# Fitting a helical minibinder to a bacterial deaminase

The site on this bacterial CMP/dCMP-type deaminase domain-containing protein posed a problem of mixed chemistry. Nonpolar strand and loop residues lay beside acidic helical ones, so a binder had to cover a greasy surface without stranding the charges around it. All structures and binding effects here were computed, and none was measured.

Target: MNDLDYMAEAFKEAEAAQKRGECPVGAVLVQDNKIIARAGNREKELCDPTAHAEILAIREAGKILNRHIFPDCTVYTTLWPCPLCDAAMLQAQVPCVVSGARSFKWVPEVRFAKTNLTRLGPIMEKECREIFIQWAKENGREEILAEDA

Starting binder, 78 residues: SHADDARAIMRQADGLPAWAVNRAQRIVLSVLERIGGDSPEDRRAKRELRRSAREFARNARRQGGDALDPELVRRLEQ

Predicted structure:
Amino acid sequence: MNDLDYMAEAFKEAEAAQKRGECPVGAVLVQDNKIIARAGNREKELCDPTAHAEILAIREAGKILNRHIFPDCTVYTTLWPCPLCDAAMLQAQVPCVVSGARSFKWVPEVRFAKTNLTRLGPIMEKECREIFIQWAKENGREEILAEDA
Amino acid sequence: SHADDARAIMRQADGLPAWAVNRAQRIVLSVLERIGGDSPEDRRAKRELRRSAREFARNARRQGGDALDPELVRRLEQ
Repeated sequence: MNDLDYMAEAFKEAEAAQKRGECPVGAVLVQDNKIIARAGNREKELCDPTAHAEILAIREAGKILNRHIFPDCTVYTTLWPCPLCDAAMLQAQVPCVVSGARSFKWVPEVRFAKTNLTRLGPIMEKECREIFIQWAKENGREEILAEDA
Repeated sequence: SHADDARAIMRQADGLPAWAVNRAQRIVLSVLERIGGDSPEDRRAKRELRRSAREFARNARRQGGDALDPELVRRLEQ
């Protein structure tokens, strides 16, 4: 599998999340060029505002690898991580995140002075962006797509 | 486009550690393998991206030395 394939698998998790009525964000965690964990957003299902795809993928990787730090892993996520997920990846010592779509401007930015998290992307931006836009329209959440006046 | 994304990745990789450059090189190769189309315009776009990718690989070799994955560098330079 290659890096576009990893993002395509993350995108399948985003599609599954959409079908569950969740925010359509998906993530996979890759170690040694193999997907070792995957998840989609489950905030509503789990009644947990922290149940983001990235965090759930990290939790699953912890179970599979029997450890709590991931210096040899890369996270692929369909949407630029929010500050919560940035902090989770930093805490987990994940060195790299690859994002499908750039963030929308509504997401508040929490700045860390200096981080060891490398950010690459976008890749598959059109698909990853479109699924989120469609979800926002279907759920009456178009305000999160708007440009500031 | 995938090609614009790959060019952005190559810019992002400038000055990064070798392991991050290896990841960026894998991404660029993935895009090169995905780009299709038979029109003269599509063929030109692929050639232009391939040229940029070769320059990216040469620059990475000069900066990263033995820490880079030599197979990735070889594939990009072709």

The binder's first helix lay along target residues Leu120 to Glu125, while its second reached from the strands to target Asn2 through Asp5. A script chose the mutations, applying each set to the incumbent, the best design so far.

## Round 1: D5Q+I27H

With D5Q+I27H, engagement with the target was predicted to be impaired. Binder Gln5 removed a like-charge pairing with target Glu125 and hydrogen-bonded to the Met124 backbone. However, His27 lacked the isoleucine's contact with target Val98, and binder Ser30 lost its hydrogen bond to target Asp3, which may have outweighed that relief.

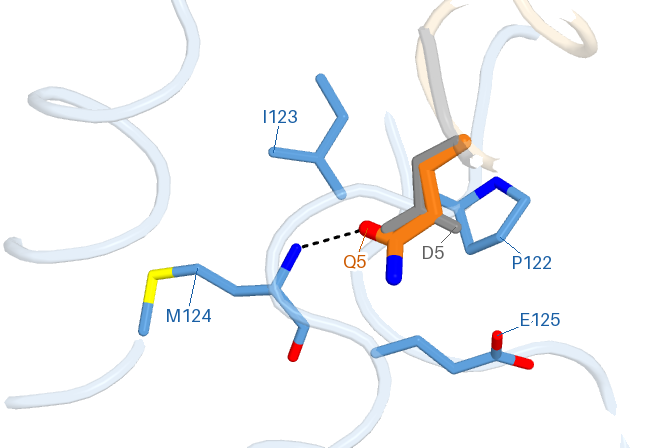
D5Q near target Pro122 to Glu125, with the old side chain gray, the new one orange and target residues blue. The close-ups each come from a single predicted structure, whose polar contacts are dashed; the description keeps to bonds found in a majority of the models.

## Round 2: R26K+I27V

In the model, R26K+I27V appeared to compromise binding severely, leaving no reliable pose. Binder Arg26 had only grazed the target, whereas Ile27 had rested against target Asp3 and Val98. Valine may have been too short, though the lysine could also have contributed.

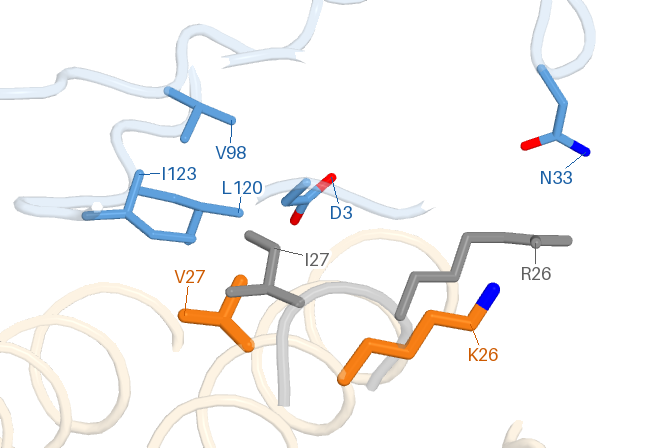
R26K+I27V with target Asp3, Asn33 and Val98.

## Round 3: D5Y+R23Y

Introducing D5Y+R23Y lowered predicted binding sharply, and the binder could not be placed with confidence. Its Arg23 had formed a salt bridge with target Asp3, hydrogen-bonded to Tyr76 and leaned on Leu120. Tyrosine could not supply that charge, a plausible but unisolated cause.

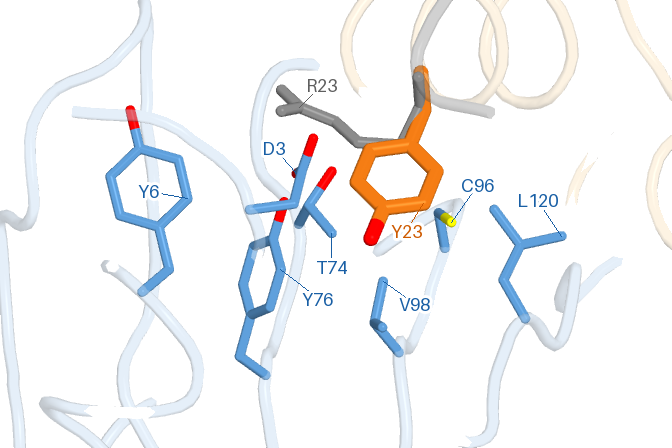
R23Y among target Asp3, Thr74, Tyr76 and Leu120.

## Round 4: A20L+E33N

With A20L+E33N, predicted engagement was roughly preserved, and the incumbent stayed. Binder Leu20 reached target Cys96, while Asn33 gave up the glutamate's hydrogen bond to target Asn2. The pose shifted, pairing binder Asp5 with target Arg102, so gains and losses may have cancelled.

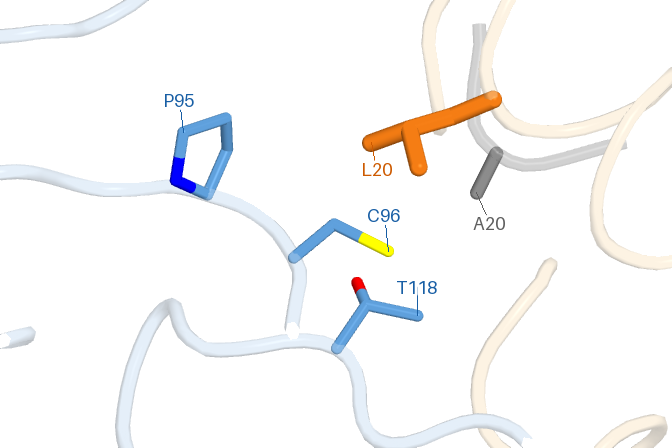
A20L beside target Pro95, Cys96 and Thr118.

## Round 5: A20L+R23H

A20L+R23H appeared to weaken modelled binding greatly, and docking became uncertain. Since Leu20 had been tolerated in round 4, suspicion fell on binder His23, shorter than arginine and mostly uncharged, hence a poor partner for target Asp3.

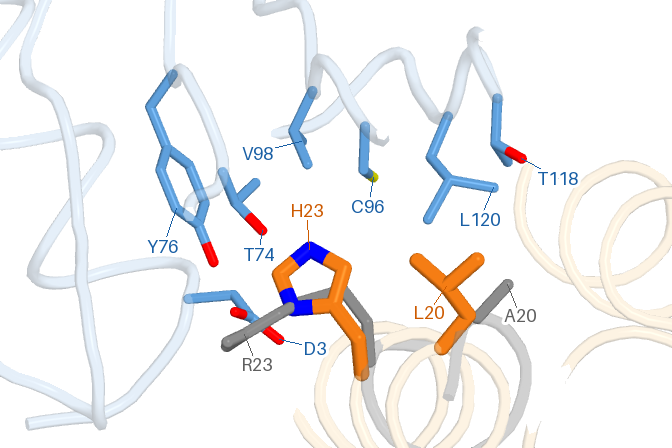
A20L+R23H near target Asp3, Tyr76, Cys96 and Leu120.

## Round 6: H2F+Q12N+I27K+V31I

Introducing H2F+Q12N+I27K+V31I cut predicted binding steeply, with no dependable placement. Binder Lys27 put a charge where isoleucine had met target Val98, and Asn12 shortened a side chain that had hydrogen-bonded to the target's Gly121 backbone. No single mutation could be blamed.

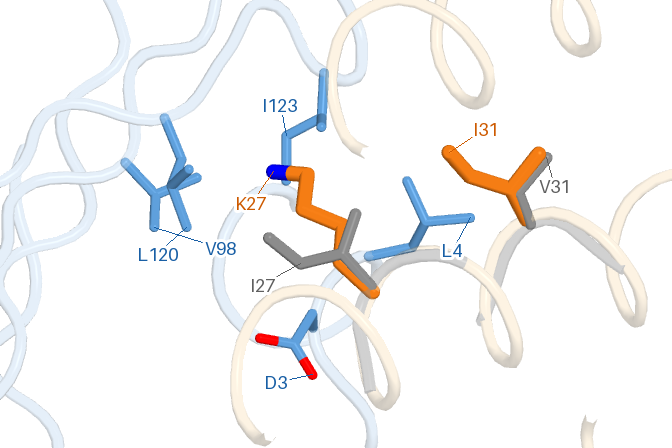
I27K+V31I laid onto the incumbent's pose, near target Asp3, Leu4 and Val98.

## Round 7: Q12L+L16I+I27L+S30T

Q12L+L16I+I27L+S30T was predicted to impair engagement badly, leaving the pose unresolved. Most of these mutations were conservative, but binder Leu12 could not keep the glutamine's hydrogen bond to target Gly121. Altered branching at binder positions 16, 27 and 30 may also have disturbed the fit.

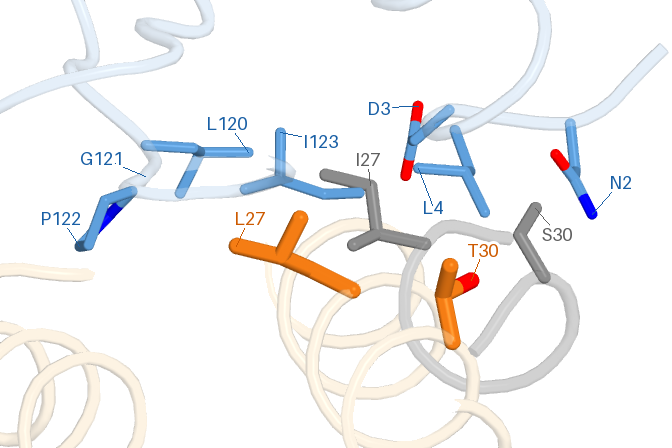
I27L+S30T with target Asn2, Asp3, Leu4 and Ile123.

## Round 8: A20L+I27F

By prediction, A20L+I27F compromised binding heavily, and no trustworthy complex emerged. Given the earlier tolerance of Leu20, binder Phe27 was the likelier culprit, its ring perhaps too bulky for the space beside target Asp3 and Val98.

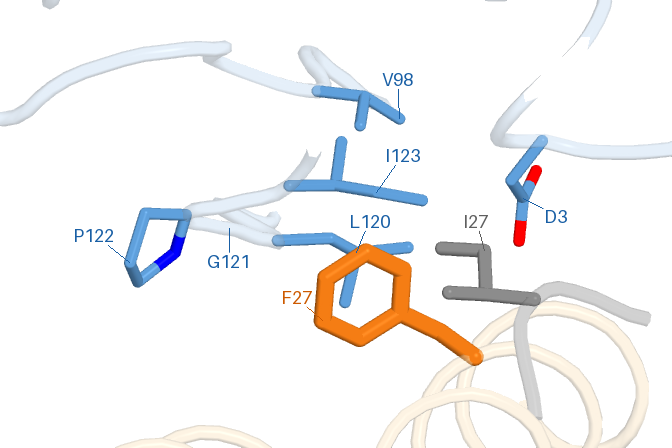
I27F near target Asp3, Val98 and Ile123.

## Round 9: H2K+I9E

Introducing H2K+I9E lowered expected binding drastically, with no settled pose. Binder His2 had touched target Met124, and Ile9 had covered Leu120, Gly121 and Ile123. Both mutations brought charge to largely nonpolar surface, probably at a cost in desolvation.

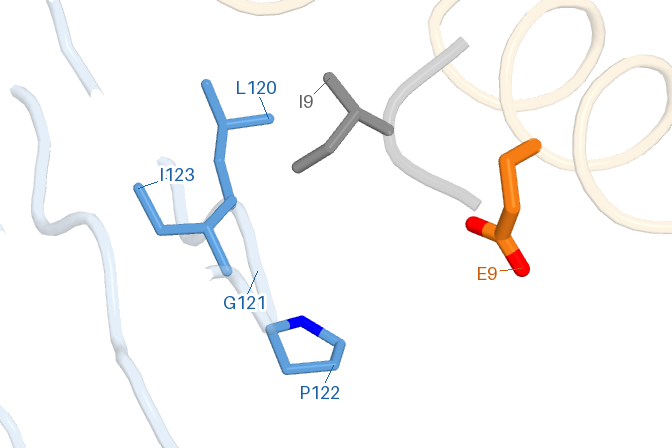
I9E laid onto the incumbent's pose, against target Leu120 to Ile123.

## Round 10: E33Y+R34M

With E33Y+R34M, modelled engagement was greatly impaired and the placement doubtful. Binder Glu33's hydrogen bond had seemed dispensable in round 4, which pointed toward Arg34. Methionine might mimic its contact with target Leu4, but not its salt bridge to target Asp5.

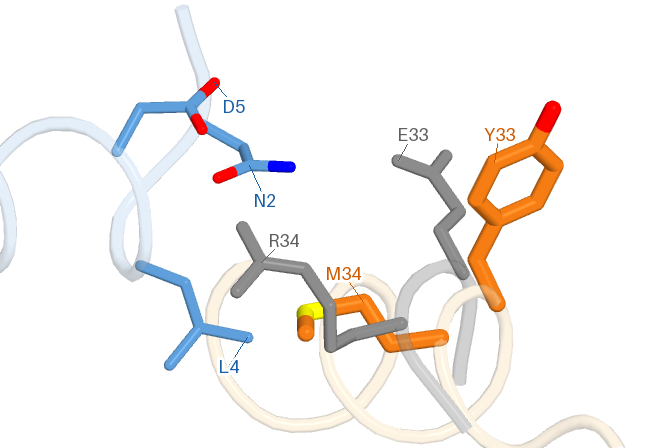
E33Y+R34M facing target Asn2, Leu4 and Asp5.

## Round 11: H2L+V31S

H2L+V31S appeared to undermine predicted binding severely, and no clear docking survived. Binder His2 had met target Met124, while Val31 only brushed target Leu4. These modest contacts did not explain so large an effect.

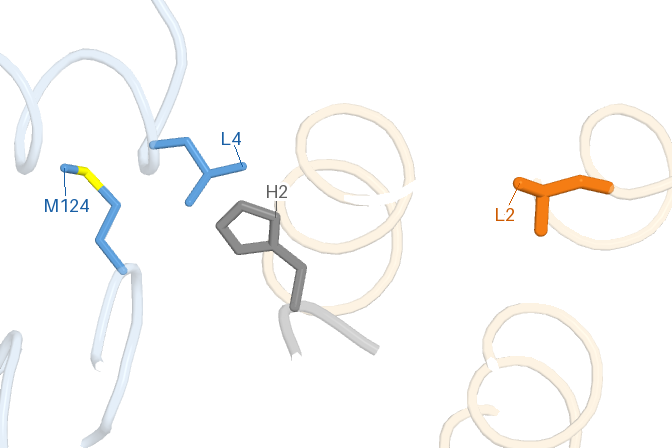
H2L laid onto the incumbent's pose, near target Leu4 and Met124.

## Round 12: D5Y+R26A

Introducing D5Y+R26A reduced computed binding sharply, leaving the orientation uncertain. As in round 3, tyrosine replaced binder Asp5, perhaps crowding target Pro122 and Ile123. Alanine also removed the charge of binder Arg26 near target Asp3, so the causes stayed entangled.

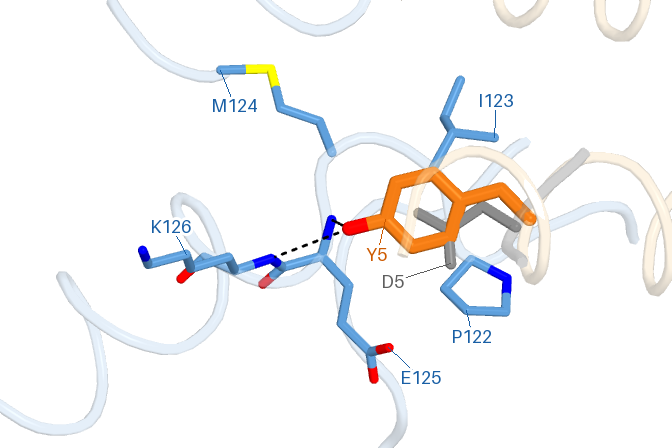
D5Y beside target Pro122 to Lys126.

## Round 13: A8I+S30D

With A8I+S30D, predicted engagement was enhanced, and this became the incumbent. Binder Ile8 reached target Pro122, where alanine had made no steady contact. Asp30 traded the serine's hydrogen bond to the target's Asp3 backbone for one to Asn2, and binder Arg23 gained one to target Thr74. Either mutation could have supplied the benefit.

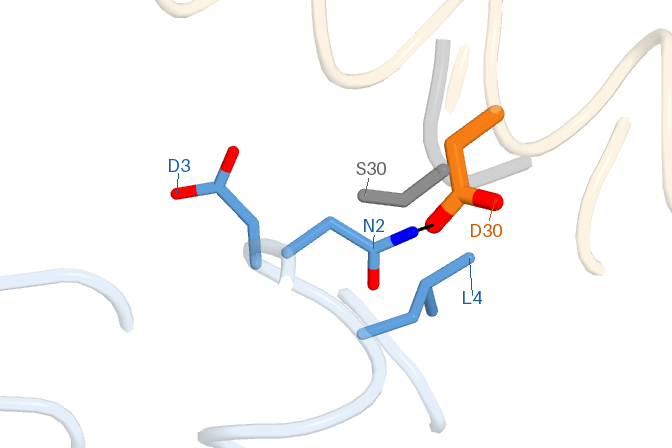
S30D with target Asn2, Asp3 and Leu4.

## Round 14: A24I+G64L

A24I+G64L appeared to boost modelled binding greatly, and both were carried forward. Binder Ile24 settled against target Leu120, which the alanine had not steadily touched, plausibly burying more nonpolar surface. Leu64 made no lasting target contact, but replacing glycine may have steadied the third helix.

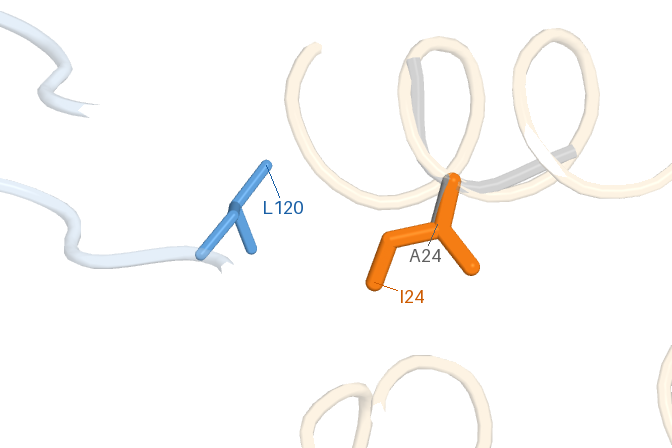
A24I against target Leu120.

## Round 15: H2I+Q12F+R23S+I27Y

Introducing H2I+Q12F+R23S+I27Y lowered predicted binding steeply, with no credible pose. Binder Ser23 could not reproduce the arginine's links to target Asp3 and Thr74, Phe12 could not hydrogen-bond to target Gly121, and Tyr27 again put a ring beside target Asp3. Their shares could not be separated.

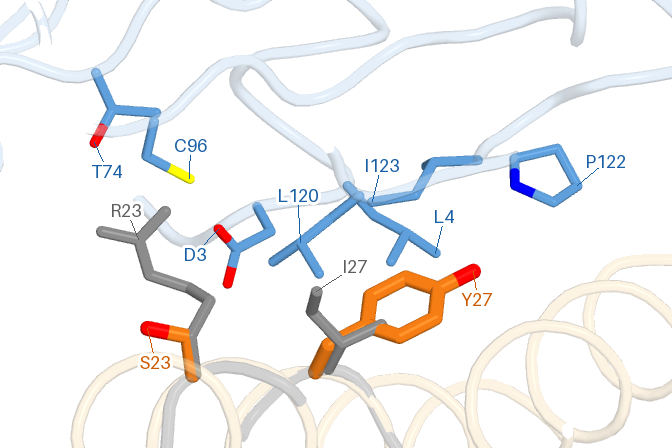
R23S+I27Y laid onto the incumbent's pose, near target Asp3, Thr74, Leu120 and Ile123.

## Round 16: I8A+I9T+P40E+L72Y

With I8A+I9T+P40E+L72Y, expected engagement was about preserved, and the incumbent stood. Binder Ala8 still touched target Pro122 but lost Arg102. Thr9 hydrogen-bonded to the target backbone at Gly121 and Pro122, perhaps offsetting lost nonpolar contact. Binder Glu40 and Tyr72 stayed off the interface.

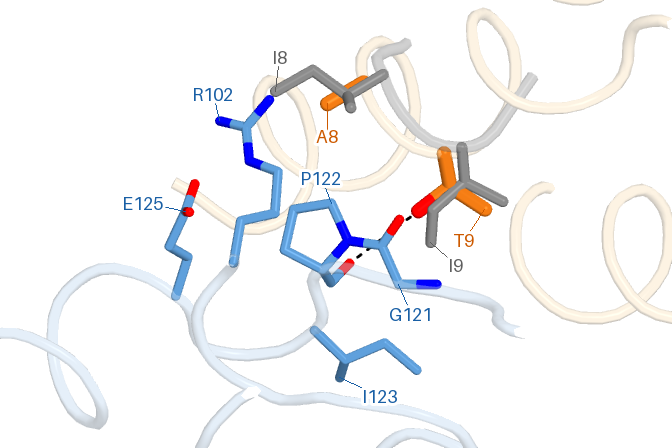
I8A+I9T near target Arg102 and Gly121 to Ile123.

## Round 17: I9M+D38E+R62E+L72Y

I9M+D38E+R62E+L72Y appeared to strengthen predicted binding, giving a new incumbent. Binder Met9 kept target Gly121 and Ile123 but released Pro122, and the other mutated residues made no steady target contact. Binder Gln12 even lost its hydrogen bond to target Gly121, so the contacts did not explain the gain.

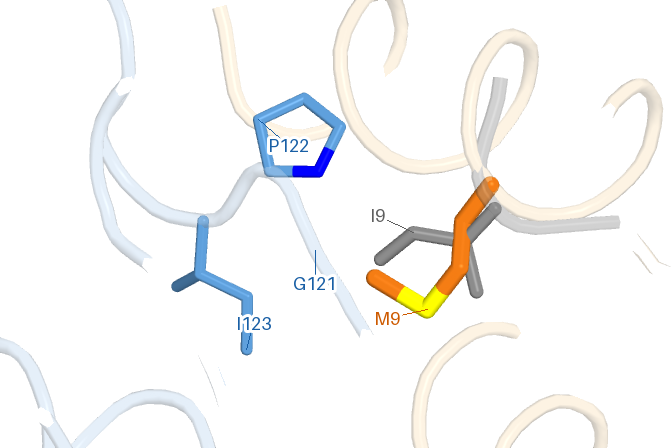
I9M against target Gly121, Pro122 and Ile123.

## Round 18: H2N+M9S

Introducing H2N+M9S lowered computed binding greatly and produced a different pose. Binder Asn2 lost the histidine's contact with target Leu4, while Ser9 left Gly121 and Ile123 to hydrogen-bond with target Arg119. The smaller side chains may have been unable to hold the first helix in place.

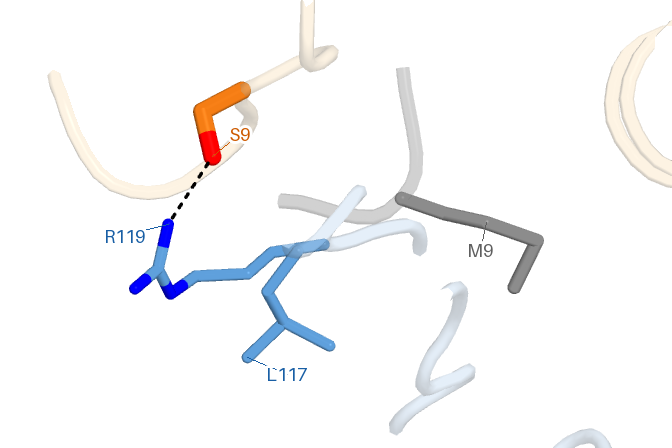
M9S with target Leu117 and Arg119, the old binder laid onto the new pose.

## The resulting design

The best design came from round 17 and carried A8I+I9M+A24I+S30D+D38E+R62E+G64L+L72Y. It was predicted to bind far better than the start, with a confidently modelled interface.

Final binder: SHADDARIMMRQADGLPAWAVNRIQRIVLDVLERIGGESPEDRRAKRELRRSAREFARNAREQLGDALDPEYVRRLEQ

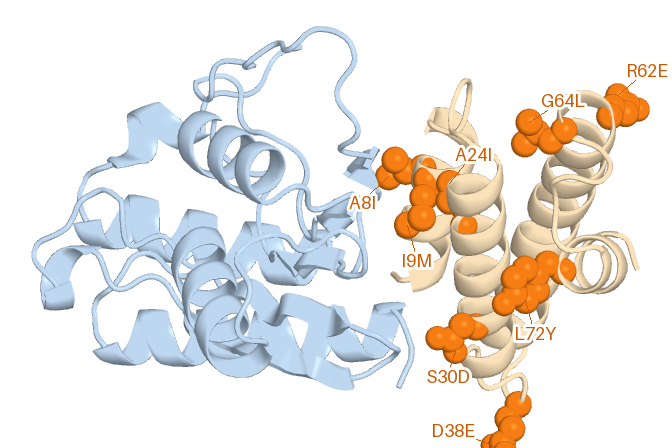
The final complex, with the target pale blue, the binder pale orange and side chains that differ from the start as orange spheres.

## What this target wants

The predictions favored nonpolar cover for target Leu120 to Ile123, supplied by binder Ile24, Ile8 and Met9, with Trp19 over target Cys96 and Thr118. Position 9 also accepted isoleucine or a hydrogen-bonding threonine, whereas variants with glutamate or serine there fared badly.

They also favored arginines facing the acidic helix: binder Arg23 and Arg26 paired with target Asp3, and Arg34 with target Asp5. Binder His2, Asp30 and Val31 gathered around target Leu4, and binder Asp5 hydrogen-bonded to the backbone of target Met124 and Glu125 despite the like charge nearby.

The mutations to avoid were those that removed the binder's arginines at 23, 26 or 34, replaced His2 or Ile27, or put tyrosine at position 5. Every such variant was predicted to bind worse, although each carried other mutations too, so these preferences remain inferences.